Side-chain edits in a minibinder against an Enterobacterales HEAT repeat protein

Target sequence: MSTTAISRLVDLTRDTNNDVKTAAIYALGESGYKTTATISRLTDLTRDINNDVKIAAIKALGRILRPDTATH

Starting binder sequence: SKDARFLAELGGESLATLARIIAIVIGAARDLISQLVRKLKSGKGTKDDARTVRELRESLRNLLRTRDEVRAAM

Folding the sequences together gives this model.
């Protein structure tokens, strides 16, 4: 996944539509992309009022910060 | 490993920041699991709620393992 696509996904996490936010969050988690911006944004989203957004953010961070043998 | 490289790129001061972030996310995961478990015990929970608890517990296990690795590197 390109850095442009990652940047676009981070922007979509700010969408007012919770379904769009959640889809973007899951895509970031699947990307495995570890940047300060991505981690910081997802951490903020764990405090979102919408429970689906919170769940997505926690799962994405659990995947991104995973201490497994996943490839780069 | 991938985690070792990531931790090295952050440096010592960045490791403290990462440890703080992980603690925040662990807290959020535990709170949400607790809410869902109470919902399930009350009889108001769904199969989706039960699946979510299992998924959040997996995420929590990963976060706790990463937390331990960060602490060992500090």
């Amino acid at each position: 996944m390109s850095t442009t696509a990652i940047s676009r996904l981070v922007d979509l996490t700010r969408d007012t539509n919770n379904d769009v936010k959640t889809a973007a969050i899951y895509a970031l988690g699947e990307s495995g992309y570890k940047t300060t911006a991505t981690i910081s944004r997802l951490t903020d989203l764990t405090r979102d009022i919408n429970n689906d957004v919170k769940i997505a953010a926690i799962k994405a961070l659990g995947r991104i910060l995973r201490p497994d043998t996943a490839t780069h | 490993s991938k985690d070792a490289r990531f931790l090295a790129e952050l440096g010592g001061e960045s490791l403290a920041t990462l440890a703080r972030i992980i603690a925040i996310v662990i807290g959020a995961a535990r709170d949400l699991i607790s809410q869902l478990v109470r919902k399930l015990k009350s009889g108001k929970g769904t199969k989706d709620d039960a699946r979510t608890v299992r998924e959040l517990r997996e995420s929590l296990r990963n976060l706790l393992r990463t937390r331990d690795e960060v602490r060992a590197a500090m």

The target was a HEAT repeat domain-containing protein from Enterobacterales, possibly just one domain of it. Its binding site was mostly helical, with the hydrophobic residues I39, I55, I58, L61 and L65 lying among the basic residues K34, R47, K59 and R66, and a loop carrying P67 at one end. The binder had 74 residues in three helices, and its second and third helices made most of the initial contacts.

All structures and outcomes here were computed, with each verdict coming from a model's assessment of the predicted interface rather than an experiment. Each trial was made on, and compared with, the best design up to that point, called the working design.

Trial 1 was F6D+V25Q. Binder F6, in the first helix, grazed target K34 and L65, while V25, in the second, rested against target L61. Predicted binding was greatly reduced, and the starting design was retained. The model could not place the variant reliably, so there were no new contacts to read. Putting polar groups against the target's leucines probably carried a desolvation cost, though the blame could not be divided between the two edits.

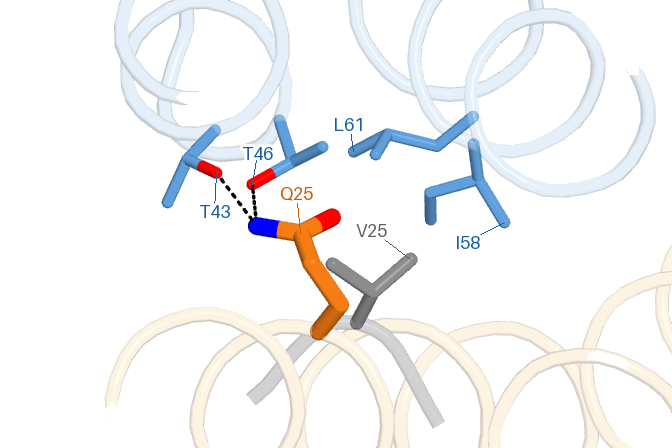
Binder V25Q with the old side chain in gray, the new one in orange, and target T43, T46, I58 and L61 in blue. The close-ups each come from a single predicted structure, whose polar contacts are dashed; the text goes by what most predictions agree on, which may be fewer bonds.

Trial 2 made T66V in the third helix, where the threonine lay against target L65 and hydrogen bonded to its backbone. By the model, this variant was less likely to bind, and it was dropped. No dependable binding arrangement emerged. Valine is about the size of threonine but has a methyl in place of the hydroxyl, so it may have crowded the target backbone with no polar interaction to compensate.

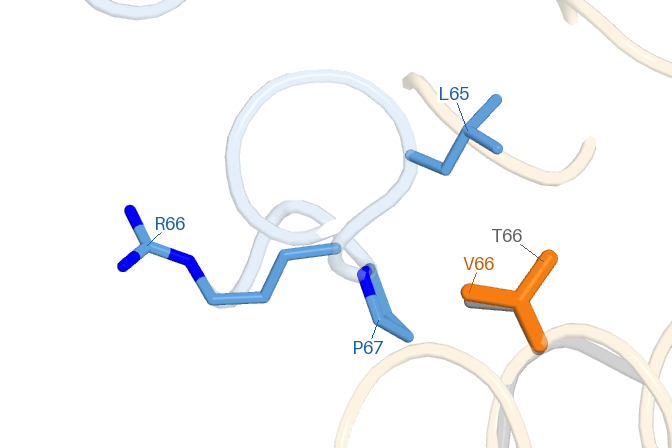
Binder T66V beside target L65, R66 and P67.

Trial 3, K2S, replaced a lysine at the start of the first helix that had no consistent partner on the target. Predicted binding was essentially unchanged, and the edit was not kept. Serine found no lasting contact either, suggesting that the lysine's charge and length had contributed little.

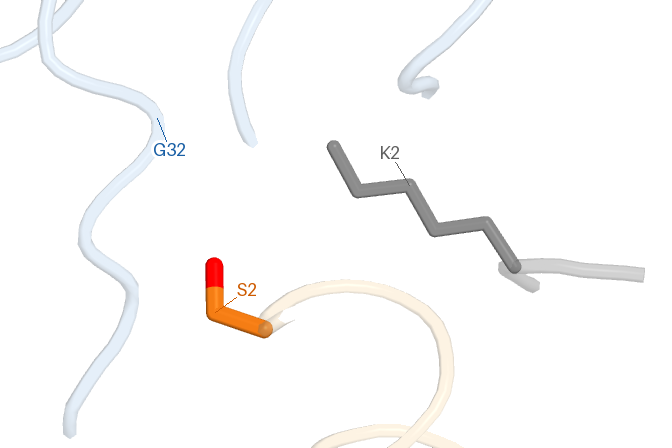
Binder K2S near target G32, with the old binder superimposed on the new pose.

Trial 4 tried T66L, again replacing the threonine that touched target L65 and bonded to its backbone. The edit was expected to reduce affinity sharply and was discarded. As with valine, the model gave no trustworthy complex. Since the larger side chain fared worse, a likely explanation was limited room where the third helix met the end of the target's helix.

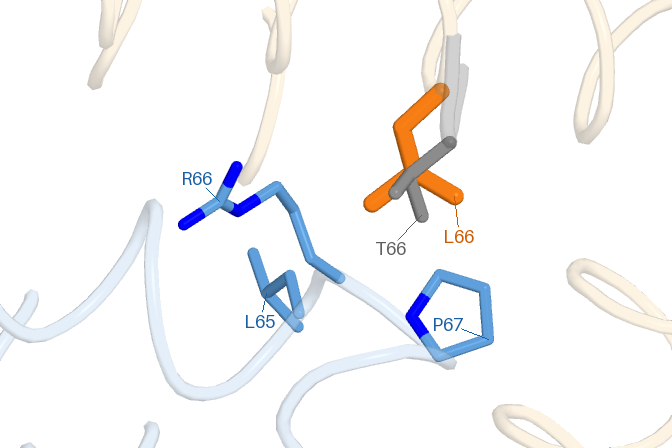
Binder T66L beside target L65, R66 and P67.

Trial 5 was E13F, in the loop between the binder's first two helices, where the glutamate had made no persistent target contact. Predicted binding improved, and this became the working design. The phenylalanine settled against target T36 and I39, and the backbone of nearby binder G11 gained hydrogen bonds to target T36 and to the backbone of target K34. A hydrophobic side chain probably anchored the loop close enough for those bonds to form.

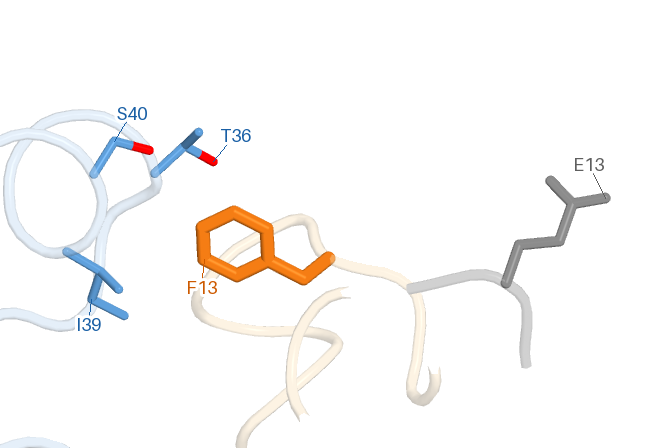
Binder E13F with target T36, I39 and S40, the old binder overlaid on the new pose.

Trial 6, E55A, changed a third-helix glutamate that lay along target K59 and formed a salt bridge with it. The model rated the variant less likely to bind, so the glutamate stayed. Alanine still touched target K59 but could not pair with its charge. Binder I24 gained contact with target R47, and binder L32 with target K54, but that apparently did not make up for the missing salt bridge.

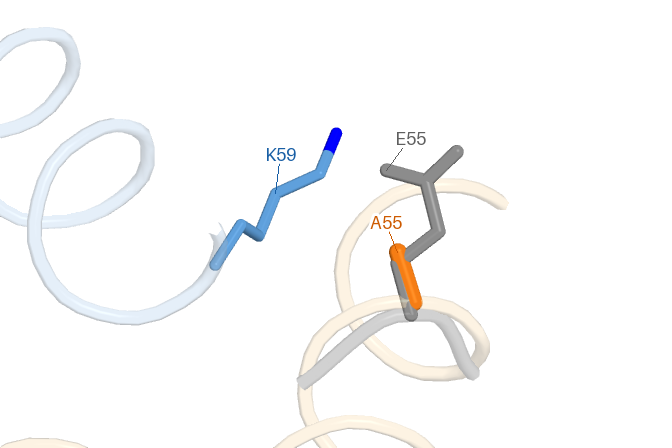
Binder E55A opposite target K59.

Trial 7 combined K2P+L32Q. Binder K2 had no regular contact, while L32, in the second helix, leaned on target I55. The pair was expected to enhance affinity, and both edits joined E13F in the working design. The proline made no consistent contact in this prediction, and the glutamine reached both I55 and I58 of the target. Meanwhile binder A29 lost contact with target I58, and binder Q35 lost a hydrogen bond to target N51. Glutamine can lay its methylenes on a hydrophobic edge while leaving its amide in water, and proline is often comfortable at the start of a helix. Either might have helped, as neither was tested alone.

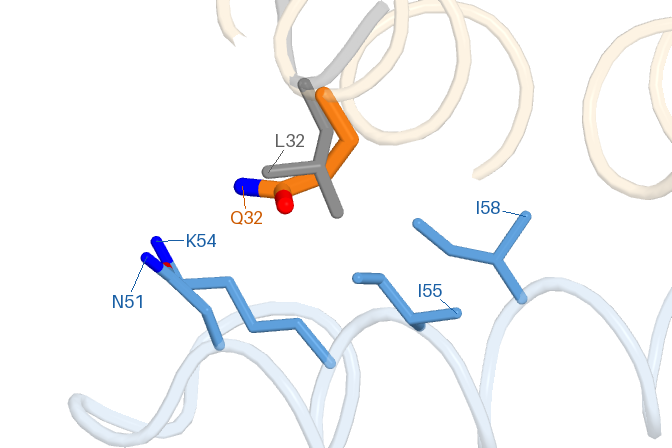
Binder L32Q among target N51, K54, I55 and I58.

Trial 8 made F13M, exchanging the loop's aromatic ring on target T36 and I39 for a flexible side chain. There was no appreciable change in predicted binding, and phenylalanine was retained. Methionine covered the same target residues, and binder I24 picked up target T43. This spot seemed to need hydrophobic bulk more than a ring as such.

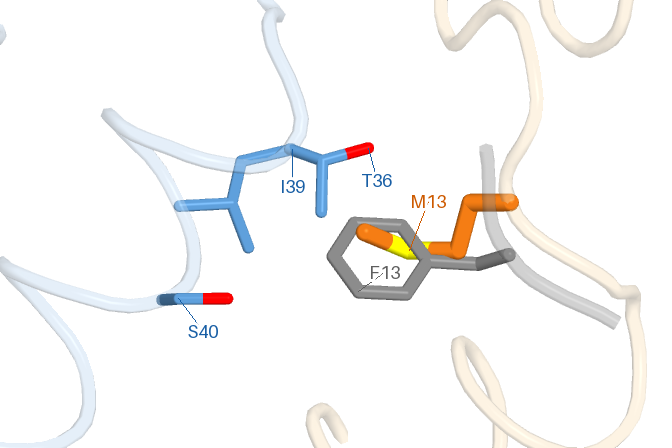
Binder F13M with target T36, I39 and S40.

Trial 9 was L10T+L18K. Binder L10, in the first helix, sat against target K34 and L65, and L18, in the second, only brushed target L65. Predicted binding was reduced, and neither edit was kept. The threonine held just a faint contact with target K34, the lysine had no stable partner, and binder I24 gained target T43. Making both positions more polar may have thinned the hydrophobic surroundings of target L65 or loosened the packing between the binder's own helices.

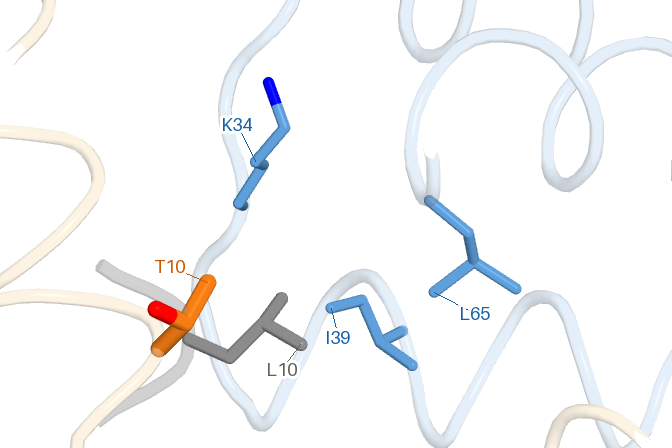
Binder L10T near target K34, I39 and L65.

Trial 10 introduced I24P in the second helix, where the isoleucine rested on target R47. This was expected to reduce affinity, and the working design stood. Proline made no sustained target contact, and neighboring binder V25 traded target I58 for T46. Within a helix, proline lacks the amide hydrogen needed for the backbone hydrogen bond, so local distortion probably added to the cost of the lost contact.

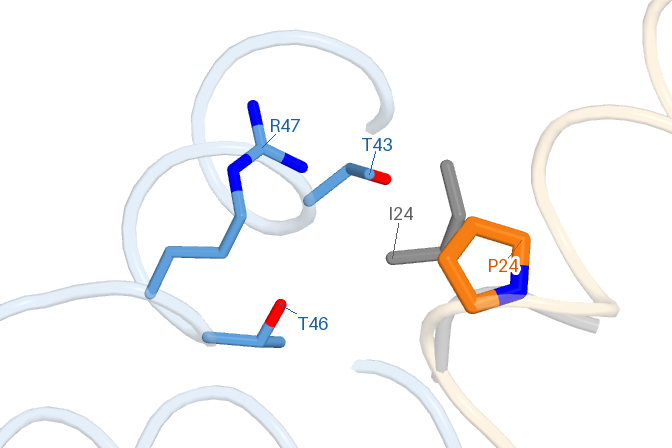
Binder I24P with target T43, T46 and R47.

Trial 11, I22W+I24Y, put two aromatic residues on that same helix. Binder I22 had only skimmed target L65, while I24 lay against target R47. The variant was far less likely to bind, by the model, and was set aside. Tryptophan pressed on target L65, and tyrosine met target T43 and R47, with a backbone hydrogen bond to the latter. Binder V25 and A28 gained target T46, and A28 also reached target R47, but binder V25 lost target I58 and binder E69 lost target P67. The contacts alone did not explain so large a drop. Possibly the bulky rings pushed the helices out of their preferred seating.

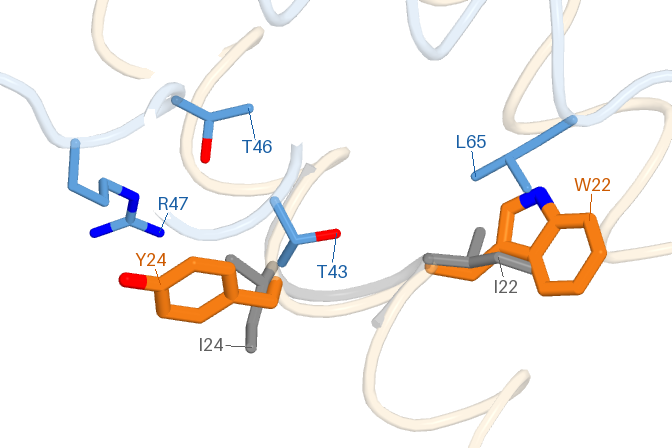
Binder I22W+I24Y with target T43, T46, R47 and L65.

Trial 12 was R5K, at a first-helix arginine that made glancing contact with target D68. Predicted binding stayed about level, and the edit was not adopted. Lysine kept the charge but had no regular partner, while binder T66 gained contact with target P67. The arginine's light touch had probably been worth little.

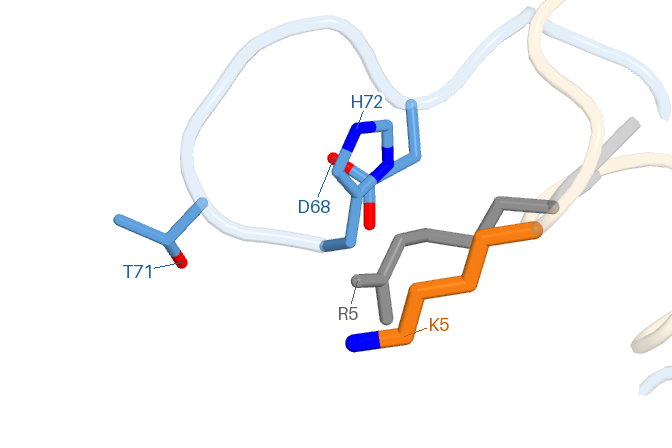
Binder R5K near target D68, T71 and H72.

Trial 13, L10V, shortened the leucine that lay against target K34 and L65. The model found binding about as likely as before, so leucine remained. Valine kept target K34 but not L65, and binder D3 and T66 both gained target P67. Reaching target L65 from here thus appeared dispensable, which suggested that the loss in trial 9 came from threonine's polarity, from L18K, or from both.

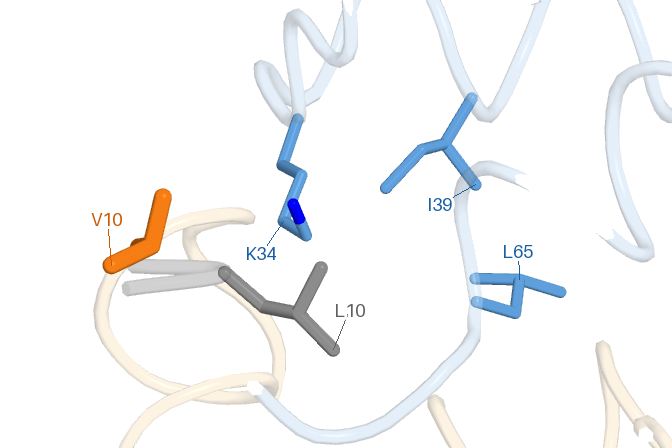
Binder L10V near target K34, I39 and L65.

Trial 14 made T66A, at the threonine that contacted target L65 and hydrogen bonded to its backbone. The edit was expected to enhance affinity and entered the working design. Alanine gave up that bond and nestled against target P67, while binder I24 gained target T43. Taken with the valine and leucine results, this pointed to a tight space. Threonine's hydrogen bond may have only partly paid for its bulk, whereas alanine fitted easily and is also better suited to a helix.

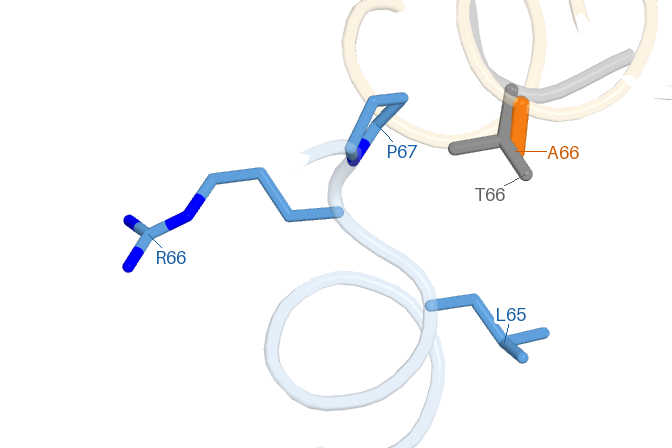
Binder T66A beside target L65, R66 and P67.

Trial 15 was L56F, at a third-helix leucine seated among target I55, I58 and K59. Predicted binding was reduced, and leucine was kept. Phenylalanine touched the same residues, but binder V25, Q32 and L63 lost their contacts with target I58, I55 and G62, respectively. The larger, stiffer ring likely acted as a wedge, holding nearby parts of both helices off the target.

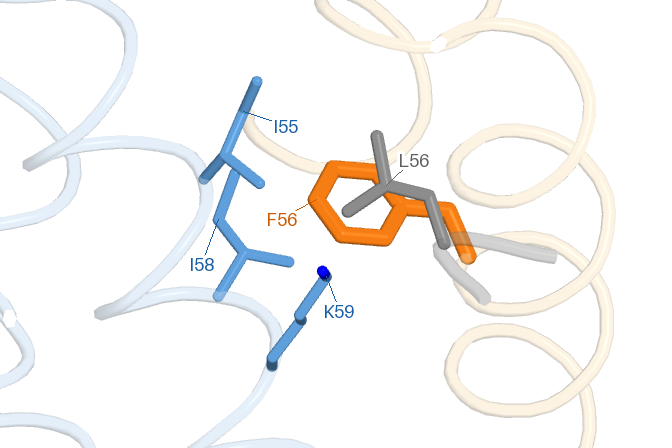
Binder L56F with target I55, I58 and K59.

Trial 16 paired I21F+E69S. Binder I21, in the second helix, contacted target I39, and E69, in the third, lay against target P67. By the model the variant was less likely to bind, and it was not carried forward. Phenylalanine met target S40 instead, and serine scarcely reached target P67. Binder V25 gained target T43 and T46, but binder F6 lost target R66 and P67, and binder L10 lost target L65. The binder may have tilted so that its first helix lifted away, though neither edit could be singled out.

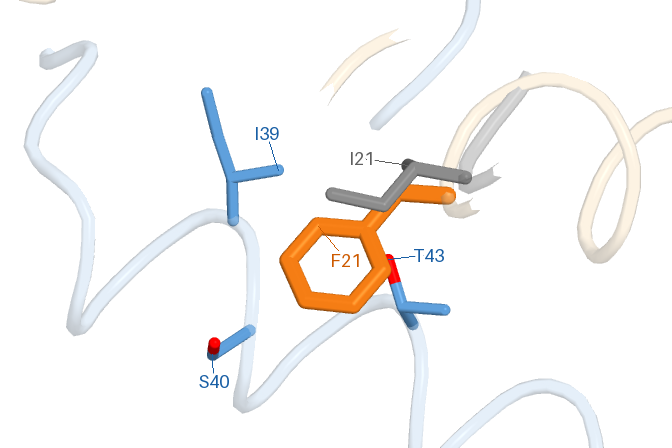
Binder I21F with target I39, S40 and T43.

The best design overall was the one from trial 14, carrying K2P+E13F+L32Q+T66A. Its predicted binding was greatly improved over the start, and its interface was modelled with confidence.

Final binder sequence: SPDARFLAELGGFSLATLARIIAIVIGAARDQISQLVRKLKSGKGTKDDARTVRELRESLRNLLRARDEVRAAM

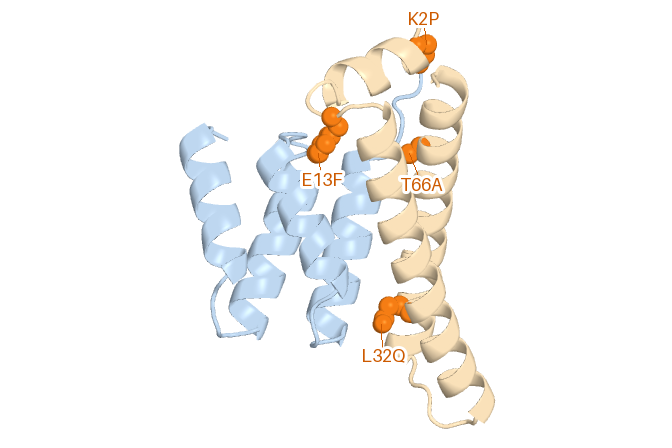
The whole final complex, with the target in pale blue, the binder in pale orange, and side chains that differ from the start as orange spheres.

For this target, the predictions favored a center of small to medium hydrophobic side chains. Binder V25, A28 and L56 together covered target I55, I58 and L61, with binder Q32 and T52 alongside. Binder I21 met target I39, binder I24 met target T43 and R47, and binder F6, L10 and L63 gathered around target L65. Around that center, the model preferred a sizeable hydrophobic residue at binder position 13, either phenylalanine or methionine, a glutamate at 55 to pair with target K59, and a small residue, alanine, at 66 beside target P67. Binder E9 also formed a salt bridge with target K34 in the final model, although no trial tested it.

The predictions disfavored valine or leucine at binder position 66, an aromatic ring at 56, proline at 24 and loss of the charge at 55. On the less direct evidence of paired edits, they also argued against large aromatics at binder positions 21, 22 and 24, and against polar replacements at 6, 10, 18 and 25.